Researcher: How does a binder grip a helical surface where small alanines and glycines lie among larger hydrophobic side chains, with charges around the edge? That is the problem posed by this site on a tetratricopeptide repeat protein from Triparma.

The target sequence, possibly a single domain, is: MWKTRLQKKKADPKKVEIWDACAALGMACGFVGGFYDARRYYERAKEEYEEQLGHESEKALDATYSLTMSTGMSDGEIIEKLRDLLKTMERVLGEENVVTLETLNSLGCRLRTNGQFEEAKEVLERCLAEKMTVIGEDHKDTFASLANLGTVYVGLKNYEKALEYYERAFRRRGC

The starting design, an 80-residue minibinder, is: MKKPIKRIMKFFKKLIPYADEEAAKELIEMYDLLEEIMELLEKGDDDNEEEIEEILIEFAKKLFKFYKKNKKLLYIHKPD

Here is the predicted structure of the unmutated complex.
Amino acid sequence: MWKTRLQKKKADPKKVEIWDACAALGMACGFVGGFYDARRYYERAKEEYEEQLGHESEKALDATYSLTMSTGMSDGEIIEKLRDLLKTMERVLGEENVVTLETLNSLGCRLRTNGQFEEAKEVLERCLAEKMTVIGEDHKDTFASLANLGTVYVGLKNYEKALEYYERAFRRRGC
Amino acid sequence: MKKPIKRIMKFFKKLIPYADEEAAKELIEMYDLLEEIMELLEKGDDDNEEEIEEILIEFAKKLFKFYKKNKKLLYIHKPD
């Protein structure tokens, strides 16, 4: 009954910093196209964050997201993993949290490339609304969301709406 | 571990000409930390692990700080 409590005492701040270093290596490997190495480093960081901080900690959830985006899974598999992860993130971190929004955007883009345009629209409209609240309409990340929606509306064959979103996304750059 | 680090070092060196003075200094600092790790890896395995971990922790702090300030530089020159 009490055997498991003896093996899991590992809450050491220095130990968390080691796994932050592991995640940083994952990020750096991603920049240079080393996706196999990126996946290895993120997987190790995720496992250790889960052990030390819990499966629902922000660091564990962020590492899980990074790992999901680094694997060679199909779009359908990634979509399912992101849906599940997003439910946890929204409940635990909140809809306005930057990790949640990054995940929401990635889900929307994957739904779009997989041809699921109505759901992609719903997901990306939520993402845009939160970004407008948190960082404002004139932020580059908001412009990216507007452009993503334009592309979704092309997929829905609503070219009038697509043009409206693209004009909003690119008119700011011209100013 | 050597191959990924060498690729990252090469990327940082490539970025330096495009960086402003502050960003270039930070890139050089990160490059030097990775070079120190490479030297420790070439020496031998058994005694260096904690030292390598300490250097990696410092690298991580600098990389996250650099990323927050210089995202545009990283994405413009990202090889894929």

Modeller: Every structure and change in binding here is predicted, not measured. Each step is compared with the best design so far, the baseline.

Researcher: F11K/L74R replaces two binder residues that rest on target F31, with F11 also touching target V32. Is it predicted to strengthen or weaken binding?

Modeller: To weaken it greatly, and no reliable pose emerges. Two positive charges probably suit this hydrophobic patch poorly, though their effects cannot be separated.

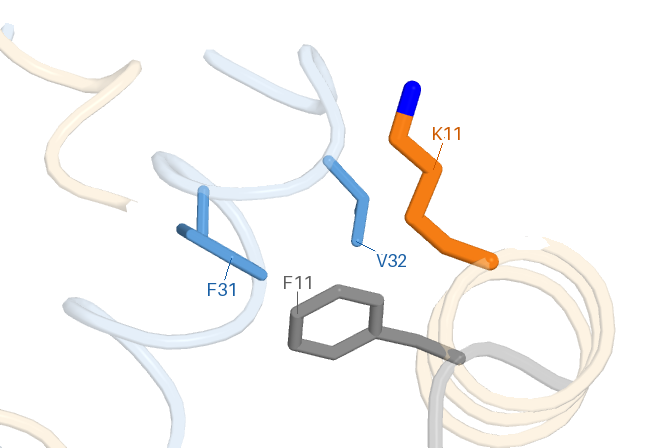
F11K beside target F31 and V32, with the old side chain gray, the new one orange and target residues blue. Each close-up shows one of several predicted models, with close polar atoms joined by dashes; only those that persist from model to model count as bonds in the text.

Researcher: In the binder's third helix, L56 touches target L25, and F64 touches target A24 and M27. Should L56K/F64L bind less or more avidly?

Modeller: Far less avidly, by prediction, with no dependable placement. Either lysine beside a hydrophobic residue or the missing ring could be responsible.

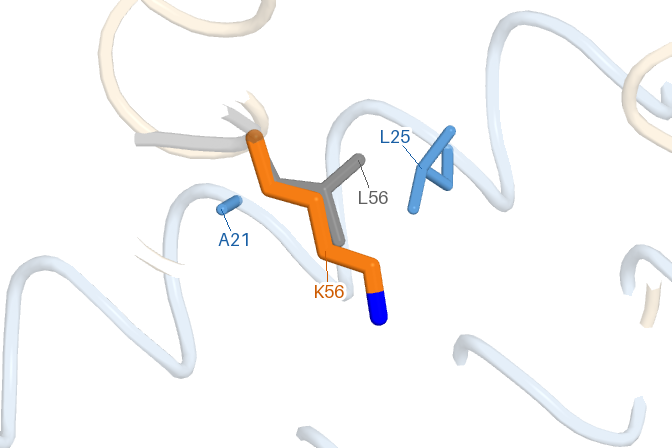
L56K beside target A21 and L25.

Researcher: Binder E54 has no lasting target contact, while L63 lies against target A24 and M27. What happens to binding with E54D/L63F?

Modeller: It is predicted to stay about level, so the baseline stands. The phenylalanine reaches target M27, A28 and F31 but leaves A24, perhaps an even trade.

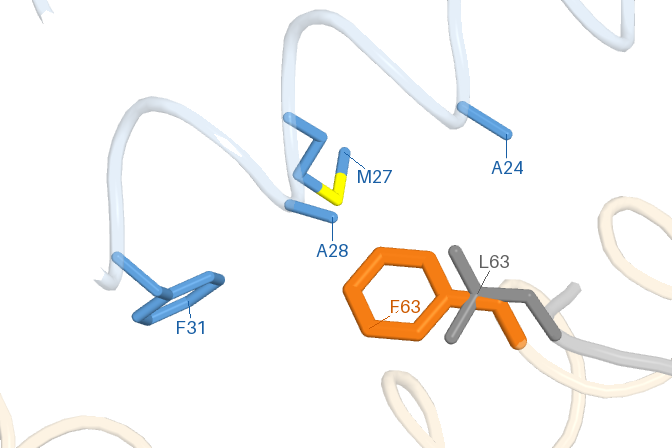
L63F beside target A24, M27, A28 and F31.

Researcher: R7, in the binder's first helix, leans on target V32 and hydrogen-bonds to its backbone. Would R7E bind more tightly or more loosely?

Modeller: Neither; it is expected to bind about as well, and is not kept. Glutamate still touches V32 without the hydrogen bond, suggesting that bond matters little. Binder F64 gains target A23, while binder P4 loses target D37.

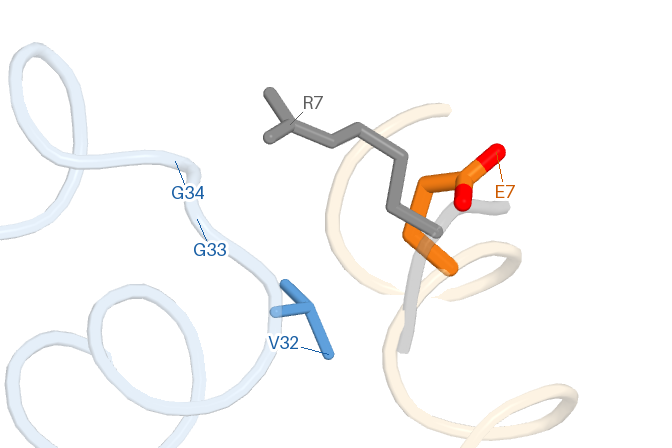
R7E beside target V32, G33 and G34.

Researcher: In the binder's tail loop, K78 touches target F31, and D80 has no steady partner. Is binding impaired by K78R/D80N?

Modeller: No, predicted binding is enhanced, and this becomes the baseline. R78 still touches F31 and N80 remains unengaged, so the contacts do not explain the gain, and neither substitution can take sole credit.

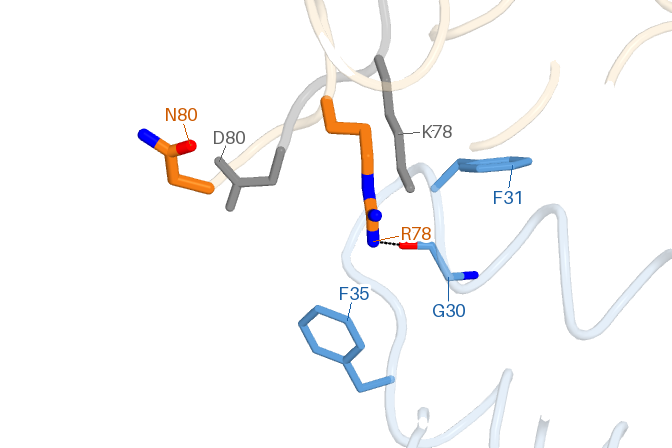
K78R/D80N with target G30, F31 and F35.

Researcher: Binder I8 touches target A28, E50 forms a salt bridge with target R5, and L56 now meets target W2 and L25. Is I8Q/E50Q/L56H predicted to strengthen or weaken binding?

Modeller: To weaken it sharply, leaving the pose uncertain. Making two hydrophobic contacts more polar while removing a charge pair may simply cost too much.

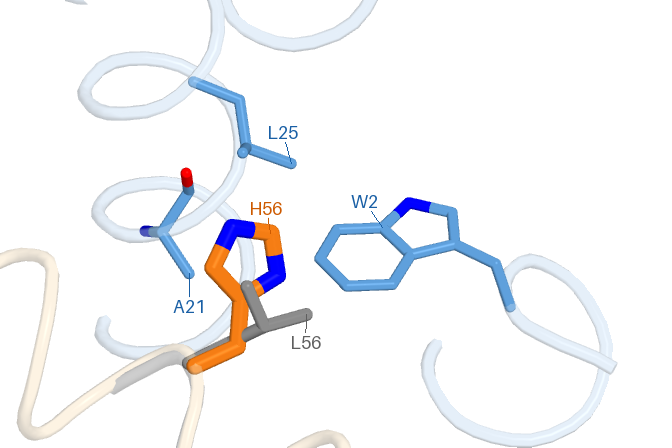
L56H, with the variant laid onto the earlier design's pose, beside target W2, A21 and L25.

Researcher: Binder P4 sits against target D37, and I57 against target E17 and I18. Should P4Y/I57Y bind less or more avidly?

Modeller: Much less avidly in the prediction, which finds no convincing arrangement. One or both tyrosines may be too bulky for these positions.

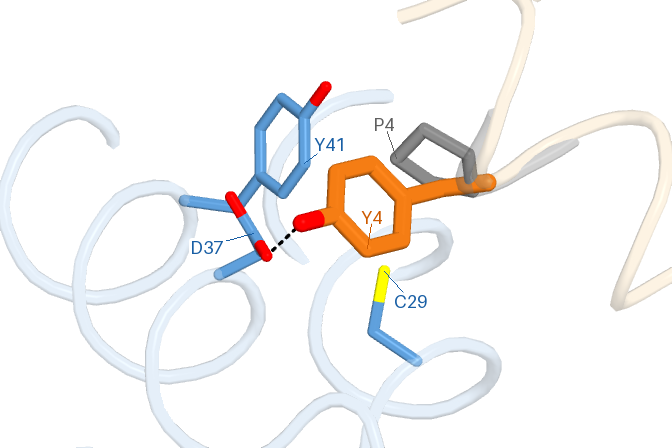
P4Y beside target C29, D37 and Y41.

Researcher: Binder F64 currently covers target D20, A23, A24 and M27. What happens with F64L alone?

Modeller: Computed binding stays roughly put, as does the baseline. Leucine makes no steady target contact. Binder P4 gains target Y41, while binder E49 loses target R5 and binder L56 loses target W2 and L25. The ring seems dispensable, which points to the lysine in L56K/F64L, although that step had a different baseline.

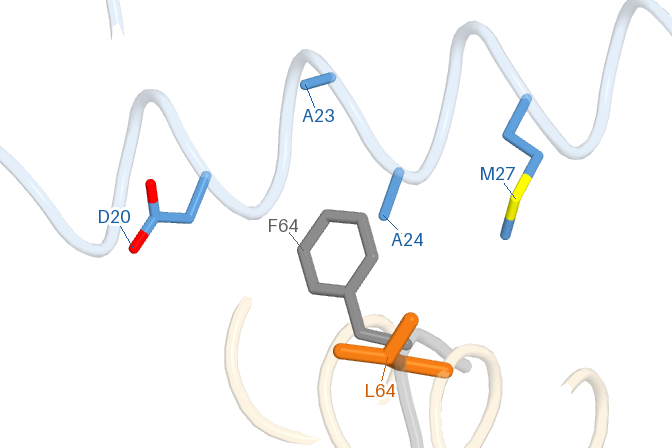
F64L beside target D20, A23, A24 and M27.

Researcher: P79, in the binder's tail, touches target V32. Would P79V bind more tightly or more loosely?

Modeller: More tightly, by prediction, and it is carried forward. Valine touches target V32 and G33, and its backbone hydrogen-bonds to that of target F31. Proline lacks an amide hydrogen and restricts the chain, so replacing it plausibly allows this pairing.

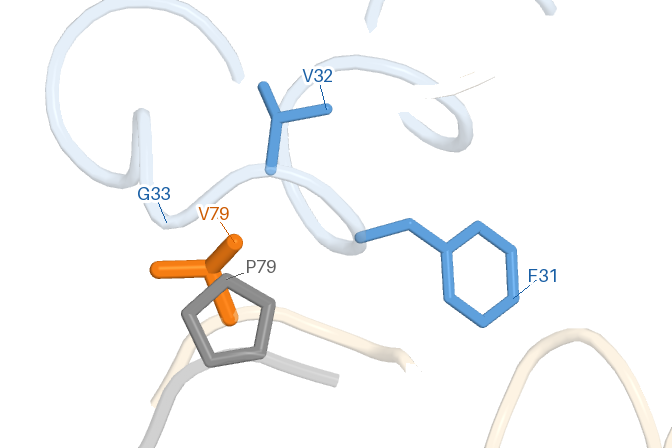
P79V beside target F31, V32 and G33.

Researcher: Binder F64 still spans target D20, A23, A24 and M27. Is binding impaired by F64M?

Modeller: No, modelled binding is preserved, though the substitution is not adopted. Methionine touches only M27, again suggesting that the ring's wider coverage adds little.

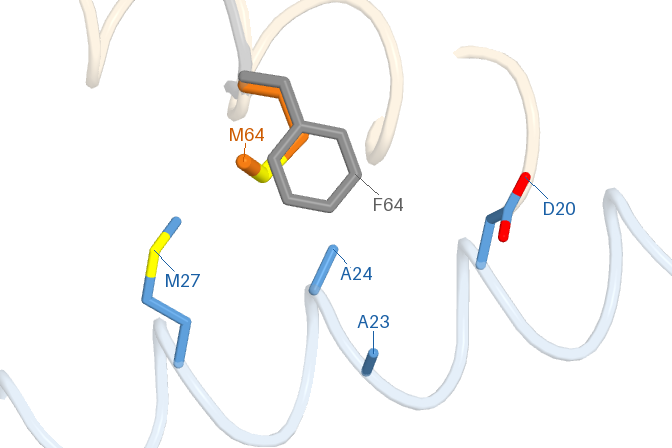
F64M beside target D20, A23, A24 and M27.

Researcher: I55L/F64M replaces that same ring along with binder I55, which has no regular target contact. Is it predicted to strengthen or weaken binding?

Modeller: Neither; predicted binding stays about the same, and the baseline holds. M64 again meets only target M27, and L55 stays unengaged, probably making it a neutral swap.

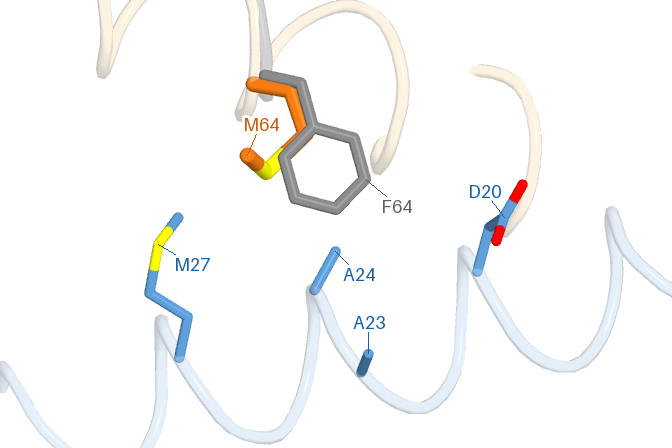
F64M, from I55L/F64M, beside target D20, A23, A24 and M27.

Researcher: K25, in the binder's second helix, makes no stable contact with the target. Should K25R bind less or more avidly?

Modeller: About equally avidly, by prediction, so it is left out. Arginine finds no partner either, and keeping the same charge away from the interface presumably changes little.

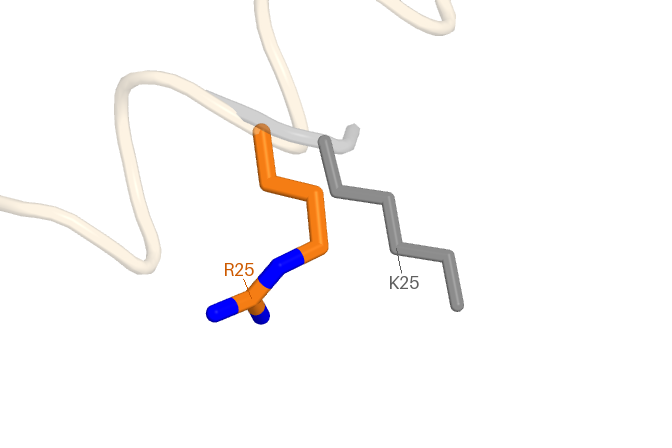
K25R, with no target residue close enough to be drawn.

Researcher: Binder E54 now forms a salt bridge with target K14, F59 just grazes target L25, and A60 rests on target A21. What happens with E54D/F59W/A60G?

Modeller: Predicted binding goes up, and all three enter the baseline. D54 pairs with target K15, W59 lies across target A24, L25 and A28, and G60 only brushes A24. Binder E53 gains target I18 and binder L56 gains target A21, while binder F64 loses target D20. Tryptophan may fill the space above the alanines, with glycine making room, but no substitution is isolated here.

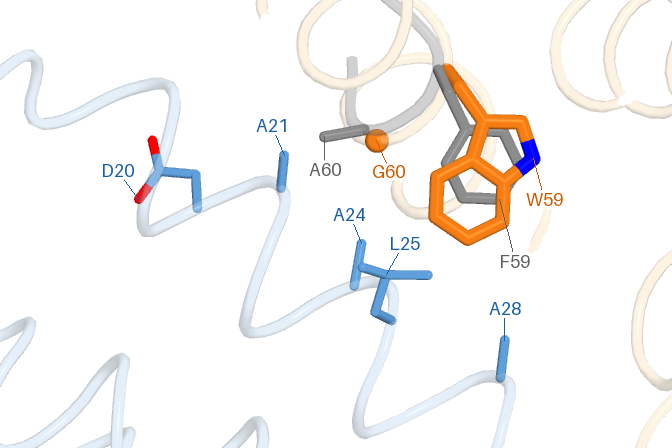
F59W/A60G beside target D20, A21, A24, L25 and A28.

Researcher: Binder R7 still touches target V32 and bonds to its backbone. Would R7K bind more tightly or more loosely?

Modeller: It is expected to bind about as well, so arginine stays. Like glutamate, lysine keeps the V32 contact without the hydrogen bond, so the side chain's nonpolar stem may be enough.

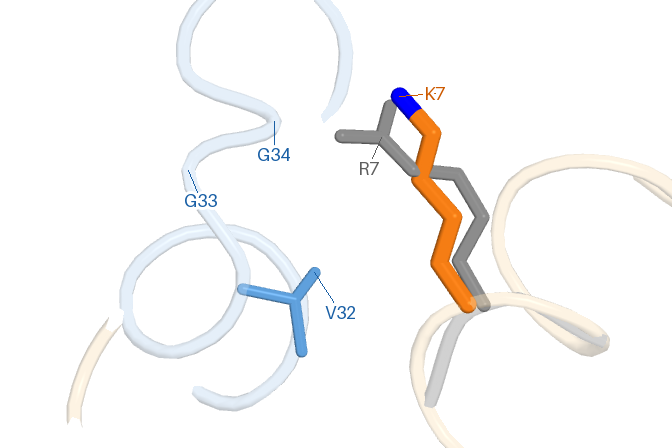
R7K beside target V32, G33 and G34.

Researcher: Binder I57 touches target E17 and I18, and Y67 touches target M27 and F31. Binder V79 has its backbone bond to target F31 and meets V32 and G33. Is binding impaired by I57Y/Y67P/V79D?

Modeller: Yes, predicted binding is severely impaired, with no trustworthy pose. Proline could disrupt the third helix, aspartate brings charge to a nonpolar contact, and tyrosine may crowd position 57. Any of these could contribute.

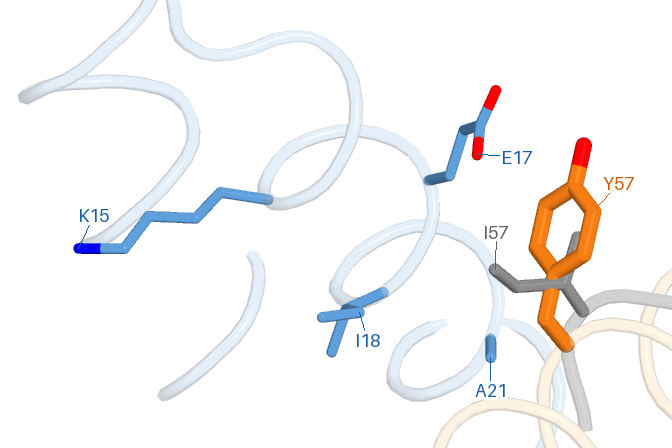
I57Y beside target K15, E17, I18 and A21.

Researcher: Binder I8 meets target A28 and V32, F64 meets target A23, A24 and M27, and R78 meets target F31. Is I8S/F64S/R78Y predicted to strengthen or weaken binding?

Modeller: To weaken it greatly, and the binder cannot be placed with confidence. Small polar serines probably give up hydrophobic coverage, though the tyrosine's part is unknown.

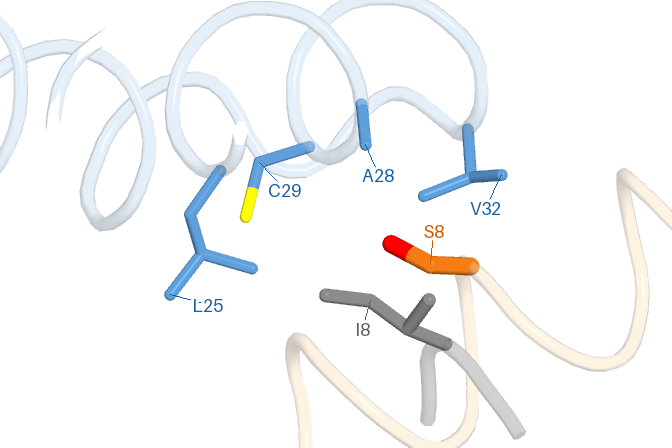
I8S beside target L25, A28, C29 and V32.

Researcher: Binder P4 touches target D37, and L63 touches target A24 and M27. Should P4L/L63Y bind less or more avidly?

Modeller: Far less avidly, by prediction. L4 meets target C29 and Y41, and Y63 meets target A24, M27 and A28. Binder I57 gains target K14, while binder K68 loses its backbone hydrogen bond to target K140. Phenylalanine was tolerated at 63 on an earlier baseline, so burying the hydroxyl or replacing the proline may be the cost. The contacts do not settle it.

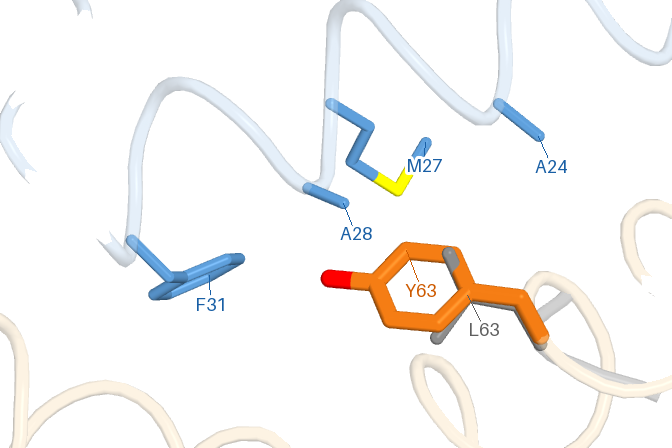
L63Y beside target A24, M27, A28 and F31.

Researcher: Which design comes out best overall?

Modeller: The one carrying E54D/F59W/A60G/K78R/P79V/D80N. It is predicted to bind far better than the start, with a confidently modelled interface.

Its sequence is: MKKPIKRIMKFFKKLIPYADEEAAKELIEMYDLLEEIMELLEKGDDDNEEEIEDILIEWGKKLFKFYKKNKKLLYIHRVN

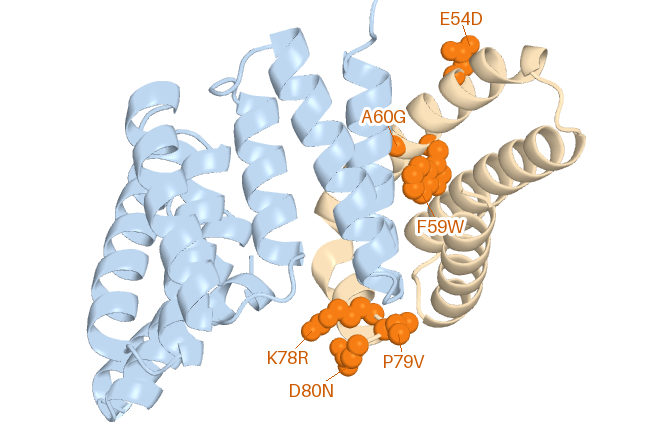
The whole final complex, with the target pale blue, the binder pale orange and side chains that differ from the start as orange spheres.

Researcher: What does this target want from a binder?

Modeller: The predictions favor hydrophobic coverage of the target helix. Binder I8 and F11 cover target A28, F31 and V32, while binder L56, I57, W59 and L63 follow the helix from target I18 to A28. Tryptophan at 59 is favored together with G60 and D54. Binder Y67, L74, Y75 and R78 gather around target F31, with R78 favored alongside N80. The clearest single gain is valine at 79, whose backbone can pair with the target's. At the rim, binder D54, K61 and K71 pair with target K15, E17 and D141, though their individual worth is unknown.

There is latitude at binder position 7, which accepts either charge, and at 64, which accepts leucine or methionine. The predictions disfavor designs with polar or charged replacements at 8, 11, 56, 74 or 79, proline at 67, tyrosine at 57 or 63, or larger residues at 4. Each of those warnings comes from combined substitutions, so it applies more firmly to the combination than to any one position.